Substitutions in a minibinder against HypA

Target, the hydrogenase maturation nickel metallochaperone HypA from the Patescibacteria group: MHDLHLADKIIKQILEFGRQNNLQKIKSAYIKIGDIFEHGETISPENLQFNLIILSKATLAEGAKYEVEKMDNLGEYEIVEIEG

Starting binder, 93 residues: NLDKKLVKLIKELAQEVLDFLEKKEKENESEIIKHLKKNVKEFLEESDWEDAEEALEDFLLLMKLASKGMPKNKEFRKLHEEIMSRLRKKINQ

Modelled complex:
Amino acid sequence: MHDLHLADKIIKQILEFGRQNNLQKIKSAYIKIGDIFEHGETISPENLQFNLIILSKATLAEGAKYEVEKMDNLGEYEIVEIEG
Amino acid sequence: NLDKKLVKLIKELAQEVLDFLEKKEKENESEIIKHLKKNVKEFLEESDWEDAEEALEDFLLLMKLASKGMPKNKEFRKLHEEIMSRLRKKINQ
Repeated sequence: MHDLHLADKIIKQILEFGRQNNLQKIKSAYIKIGDIFEHGETISPENLQFNLIILSKATLAEGAKYEVEKMDNLGEYEIVEIEG
Repeated sequence: NLDKKLVKLIKELAQEVLDFLEKKEKENESEIIKHLKKNVKEFLEESDWEDAEEALEDFLLLMKLASKGMPKNKEFRKLHEEIMSRLRKKINQ
């Protein structure tokens, strides 16, 4: 369940950023993830992206382009860019 | 005890969601349905919750994902309402 919880956390941070900057819509978000382990496997960028797309529905982040890339870190993620 | 009974109910409800998703996949193959099924199967395999509250939080997040993945599915909305009713009744015992 780590990838679903991570996706929910990221969506909440994206929405908070949008509110703080008075954005009416989120067009894209770029995320980097390190090695975050769940049951002996790392979180897949593809699974995280899919969860971000689904969880964003009915929010100002619906329809945004979500890009997720791996980075060489252990247990970290970074929201690199949000575009409104 | 109540914690064990609640976790048992949550796993039974998650199985009902999985059964629903399997039925929908047979009707129309969908990448979203496959993804939702994967998440429900992973939930059913989960056994390391510290308490029933953690299990409930995970399940509610799973239900949120399924609802947003099937936003116009009236059958799922009805199942979701039944699930929430059964959960509320159990918690209020």

The site on the target comprised helical residues D3, L4, H5, D8, K12, N47, F50, N51, I54 and L55, with loop residues M1, E38, H39, K57, A58 and T59. The binder faced it mainly with helices 2 and 3. All structures were modeled, and their binding effects are estimates that no experiment has tested. Each design was built on and compared with the baseline, the best sequence up to that point.

Carrying N39M in helix 2, the binder was predicted to interact more strongly with the target. The asparagine had only grazed target D3, L4 and N51, whereas methionine packed against L4. Removing a polar amide from beside a leucine may have helped. This became the baseline.

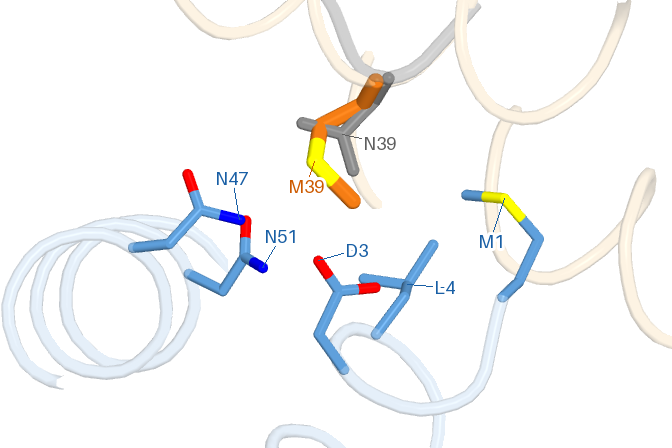
N39M near target L4, with the old side chain gray, the new one orange and target residues blue. The close-ups each come from a single predicted structure, whose polar contacts are dashed; the text goes by what most predictions agree on, which may be fewer bonds.

The modeled complex suggested that L65Y, in helix 3, loosened binding. Leucine had rested on target L4, I54 and L55. Tyrosine kept these contacts and hydrogen-bonded to N51, but binder E46 lost its hydrogen bond to target H39. The larger ring may have shifted the fit, and the baseline stayed.

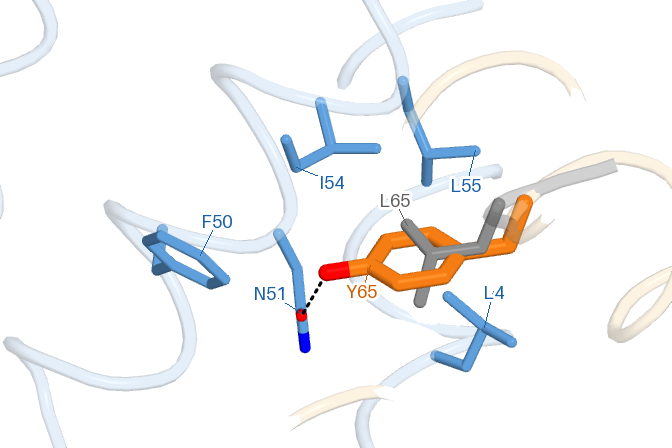
L65Y among target L4, N51, I54 and L55.

K68Y, also in helix 3, was a large predicted loss. Lysine had packed on target I54 and L55 and hydrogen-bonded to the backbone of L55 and K57. Tyrosine packed on all three without those bonds, and binder I32 left target F50. A rigid ring seemed a poor replacement for the flexible, amine-tipped chain, and it was dropped.

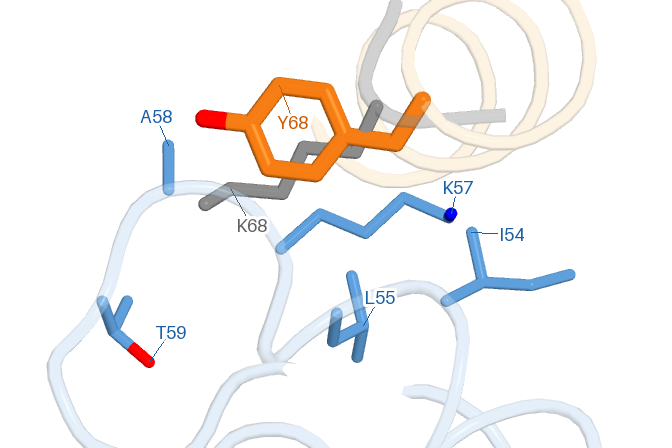
K68Y beside target I54, L55 and K57.

The sequence containing M39T was expected to bind about as tightly as the baseline. Threonine only brushed target M1 and L4, so methionine's packing on L4 was probably not the whole reason it had beaten asparagine. Methionine was retained.

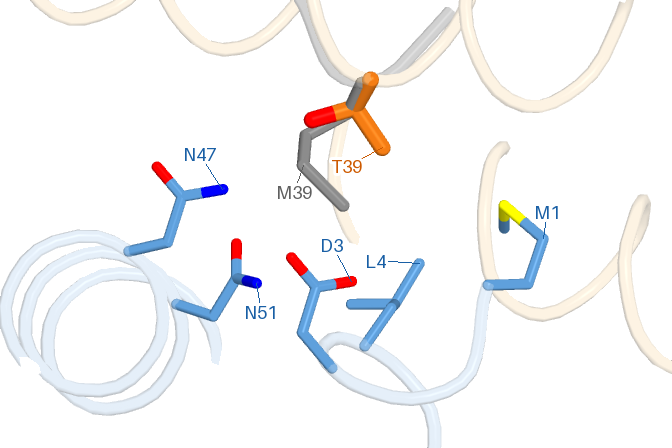
M39T near target M1 and L4.

My read on E31L, from the model, was probably no real difference in affinity. Both side chains lay against target F50 from helix 2, and the more hydrophobic one brought no evident benefit. Glutamate stayed.

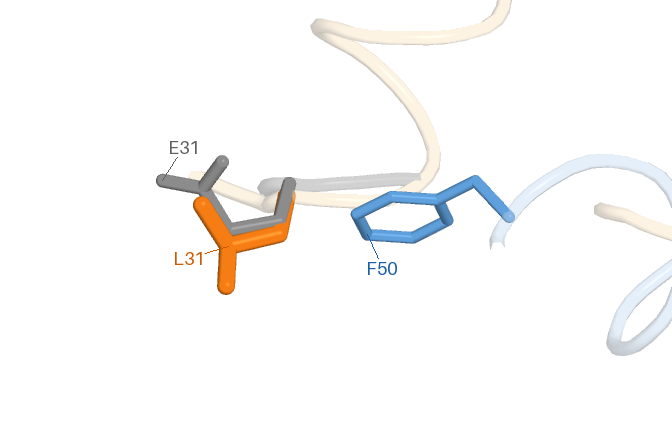
E31L beside target F50.

With L65M and G69A together, the binder formed a weaker predicted interaction. Methionine kept leucine's partners and also reached target N51, while alanine, like glycine, scarcely met I54. Binder E31 lost contact with target F50. The cost could not be assigned to either substitution, and neither was kept.

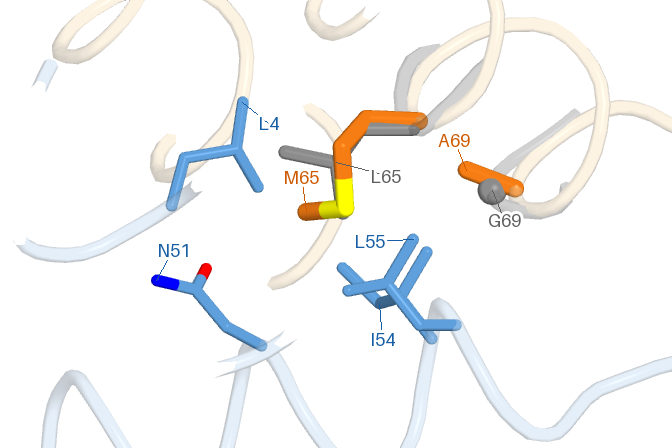
L65M, made with G69A, among target L4, N51, I54 and L55.

Modeling suggested that H35L, in helix 2, greatly loosened binding. Histidine had hydrogen-bonded to target N47 and N51 while packing on N47 and F50. With leucine, the binder could not be placed reliably, so there were no new contacts to interpret. Leucine's inability to hydrogen-bond to the asparagines was a plausible cause, and histidine stayed.

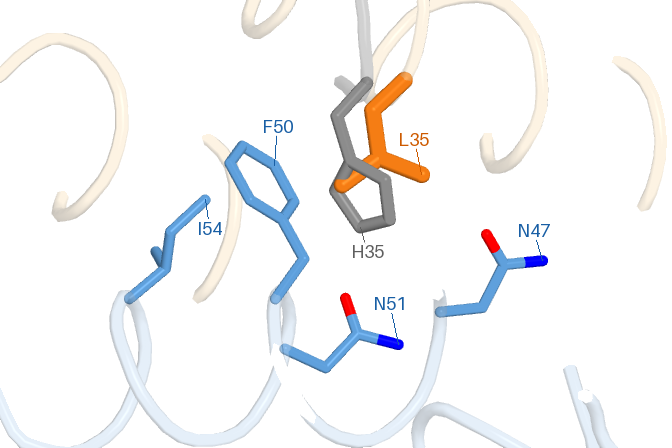
H35L with target N47, F50, N51 and I54.

E42M with K68D was predicted to be roughly binding-neutral. Methionine removed a negative charge near target D3 and E38, while aspartate at 68 touched only I54 and made no backbone hydrogen bonds. Binder E46 and D48 gained contacts with target H39, but binder M39 left target L4 and binder K64 lost its salt bridge to target D8. Gains and losses may have canceled, so lysine's backbone bonds were not indispensable in every setting. The pair was set aside.

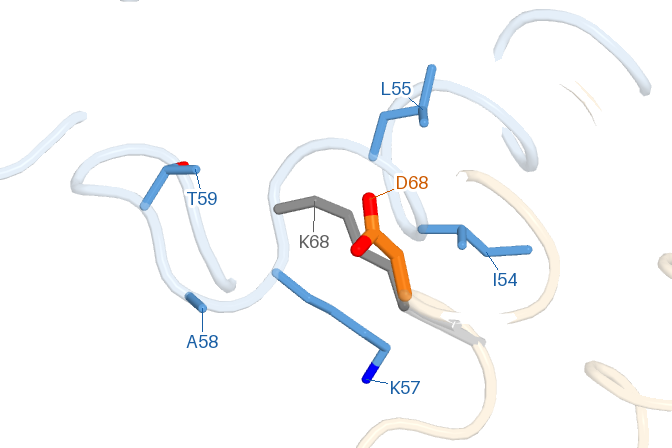
K68D, made with E42M, beside target I54, L55 and K57.

The sequence containing H80D was predicted to bind more tightly. Neither residue at this helix 4 position made steady contact with the target, so the contacts did not explain the gain. It became the baseline.

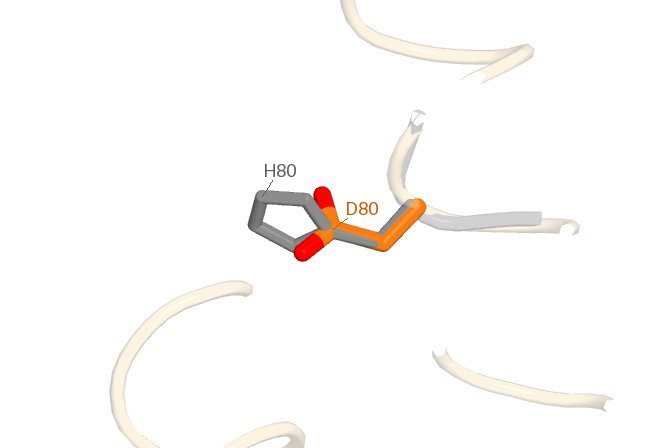
H80D, with no target residue close enough to draw.

For the binder substitutions E57D and P71M together, the model pointed to a probable gain in affinity. Position 57, in helix 3, stayed clear of the target. At loop position 71, proline had made no lasting contact, but methionine packed on target K57 and A58, and binder K68 also gained packing on K57. This wider contact was the likelier explanation, though the substitutions were not separated. Both entered the baseline.

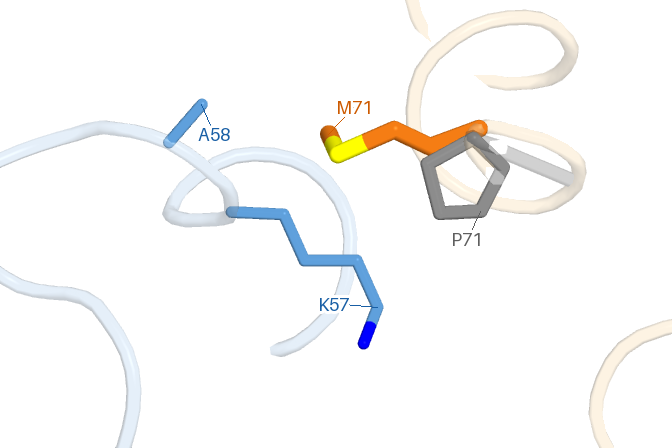
P71M, made with E57D, beside target K57 and A58.

Carrying F43E and K68V, the binder had a much weaker predicted interaction. Glutamate still touched target M1, but put a charge where an aromatic ring had met that nonpolar side chain. Valine kept target I54 and K57, losing L55 and both backbone hydrogen bonds. Binder L65, which by then packed on target N51, lost that contact. Either substitution could have been responsible, and both were dropped.

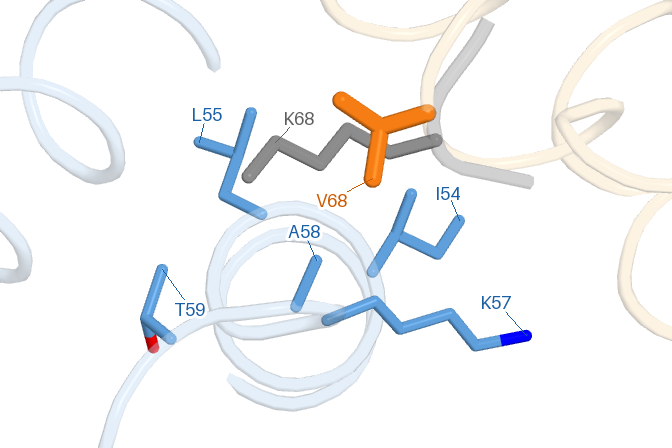
K68V, made with F43E, beside target I54, L55 and K57.

The modeled complex suggested that L60E left binding about the same. Although in helix 3, neither side chain engaged the target steadily, which probably explained the tolerance for a charge. Leucine stayed.

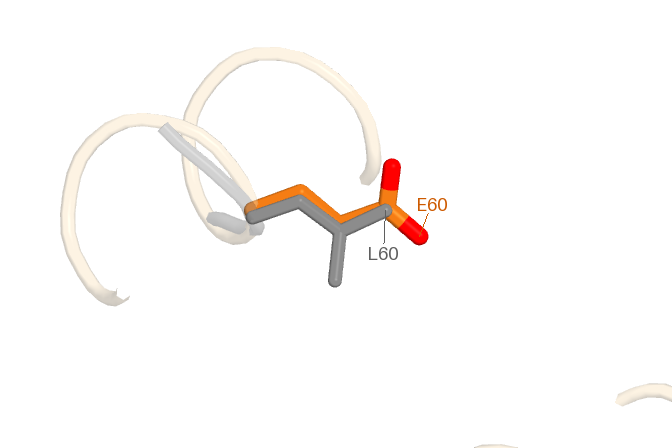
L60E, with no target residue close enough to draw.

L65V was a large loss for predicted binding. Valine held on to target I54 and L55 but no longer reached L4 or N51. Shorter and branched close to the backbone, it apparently underfilled the space that leucine occupied. Leucine was retained.

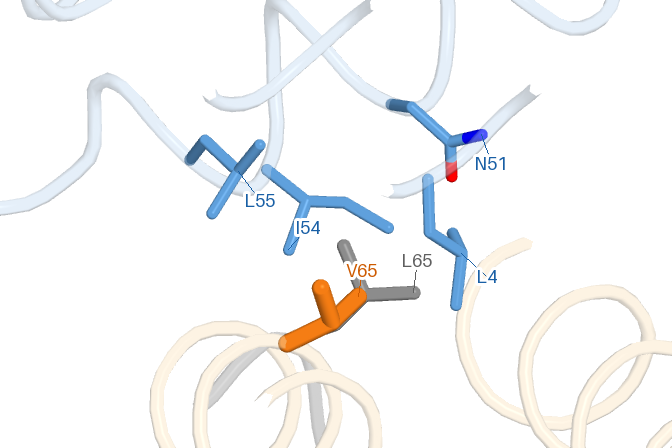
L65V among target L4, N51, I54 and L55.

The sequence containing E31D bound with essentially unchanged tightness in the prediction. Aspartate still packed on target F50, as glutamate and leucine had, suggesting that this contact asked little of the side chain. The baseline stayed.

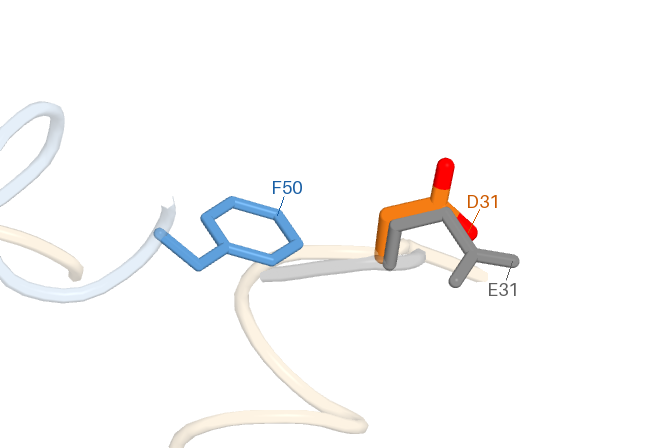
E31D beside target F50.

I read the model of K34R as showing no real difference in affinity. This helix 2 substitution preserved the positive charge, and neither residue had a steady partner on the target. It was not adopted.

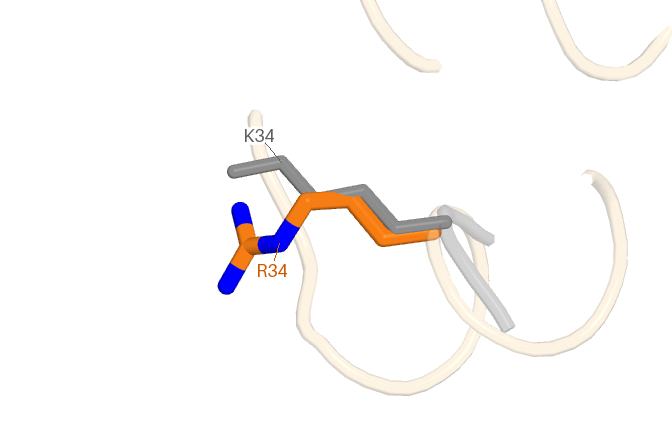
K34R, with no target residue close enough to draw.

With H35W, the predicted interaction was weaker than the baseline's. Tryptophan packed on target N47, F50, N51 and I54 and kept the hydrogen bond to N51, but lost the one to N47. Binder K68 lost its bond to the backbone of target L55, and binder K64 came near the like charge of target K12. Keeping a ring donor may have made this milder than H35L, but the added bulk seemed to disturb the fit. Histidine stayed.

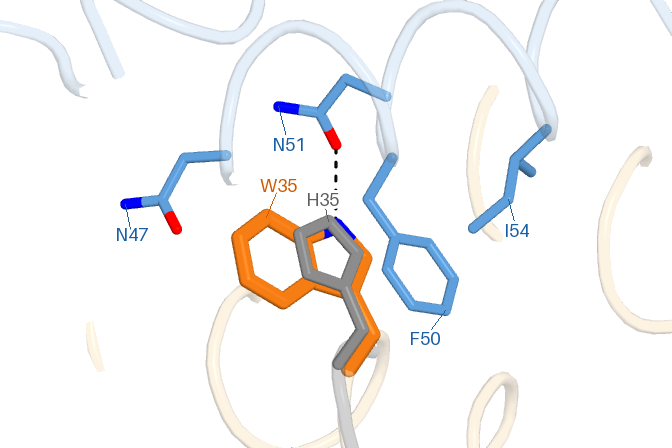
H35W among target N47, F50, N51 and I54.

Modeling suggested that E42D with D58T did not appreciably change binding. Aspartate at 42 left a negative charge near target D3. In helix 3, threonine preserved D58's packing on target M1 and hydrogen bond to H5, and added packing on H5, while binder L62 met target L4. The pair was not kept.

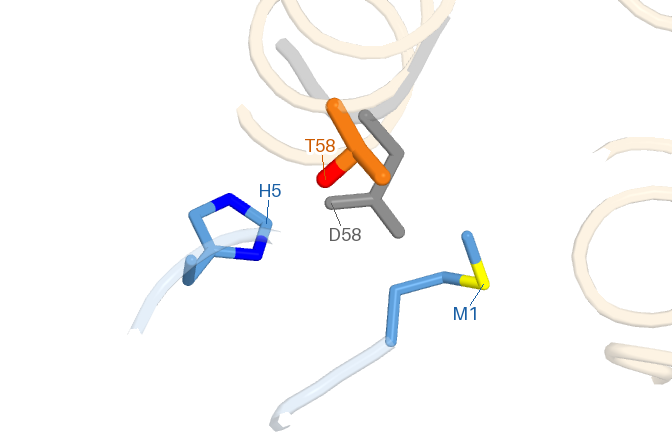
D58T, made with E42D, beside target M1 and H5.

D58T alone was also binding-neutral in the prediction, with the same added packing on target H5 and L4. A hydroxyl evidently could replace the carboxylate as the partner of H5, and the similar outcome implied that E42D had mattered little. The baseline stayed.

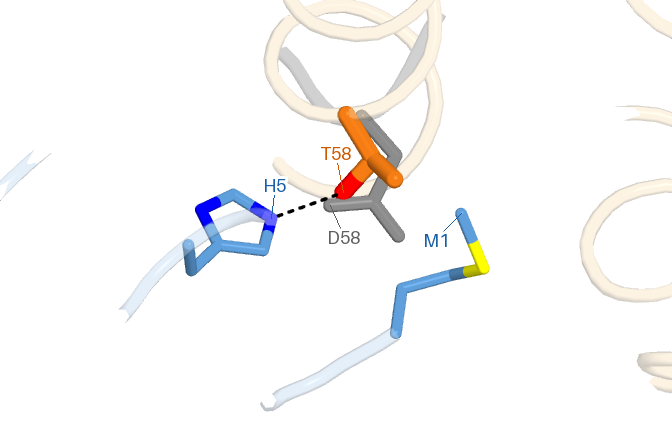
D58T beside target M1 and H5.

The sequence containing F43L and L65T was predicted to bind far more loosely. Leucine at 43 lost target M1, although binder L62 picked it up. Threonine at 65 kept target L4, I54 and L55 but lost N51, and set a hydroxyl against a nonpolar patch. Binder E31, H35 and K64 also lost packing on target F50, N47 and L55, respectively. The result resembled L65V, but F43L may have contributed. Neither was kept.

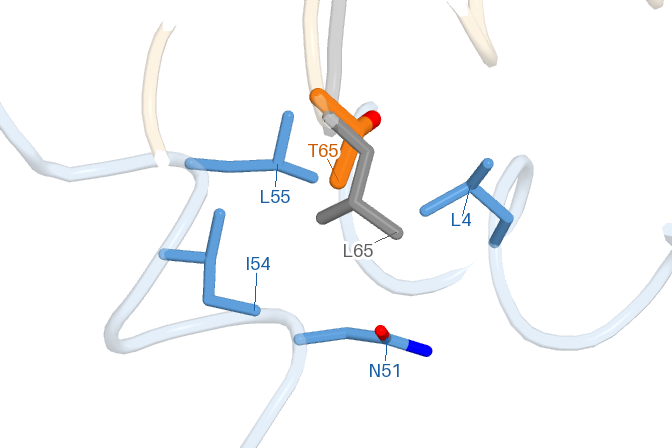
L65T, made with F43L, among target L4, N51, I54 and L55.

The best design carried N39M, E57D, P71M and H80D. It had a confidently modeled interface and far better predicted binding than the start.

Final binder: NLDKKLVKLIKELAQEVLDFLEKKEKENESEIIKHLKKMVKEFLEESDWEDAEEALDDFLLLMKLASKGMMKNKEFRKLDEEIMSRLRKKINQ

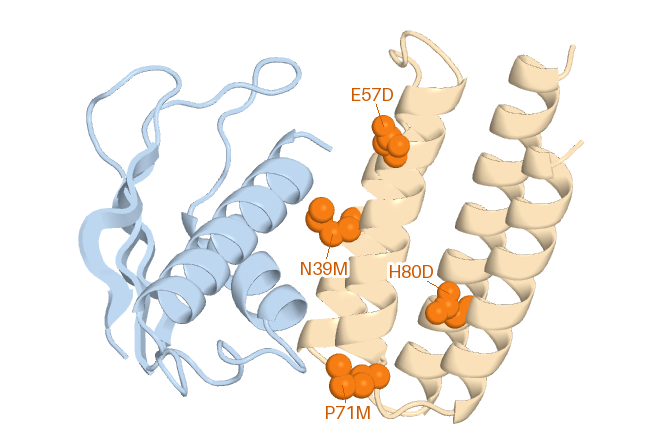
The final complex, with the target pale blue, the binder pale orange and side chains that differ from the start as orange spheres.

For this target, the predictions favored a close fit at binder positions 35 and 65. Histidine at 35 bonded to target N47 and N51 while resting on F50, and both a nonpolar and a bulkier replacement fared worse. Leucine at 65 spanned target L4, I54 and L55, and every design with a larger, longer or shorter side chain there lost ground. Lysine was the best-supported choice at 68, where it reached the target backbone at L55 and K57. Tyrosine there was one to avoid, while aspartate was tolerated in its one pairing.

Around these positions, the models favored methionine or threonine over asparagine at 39, and a small hydrogen-bonding residue at 58 for target H5. Methionine at 71 and phenylalanine at 43 had support only from paired substitutions, and the gains involving aspartates at binder 57 and 80 came with no contact from either. Binder I32 on target F50, binder L61 on target L4, H5 and D8, and the salt bridge from binder K64 to target D8 remained in the final model but were never varied. Binder positions 31, 34 and 60 accepted the changes tried. Extra contacts alone did not predict tighter binding, especially when added bulk came with the loss of existing hydrogen bonds.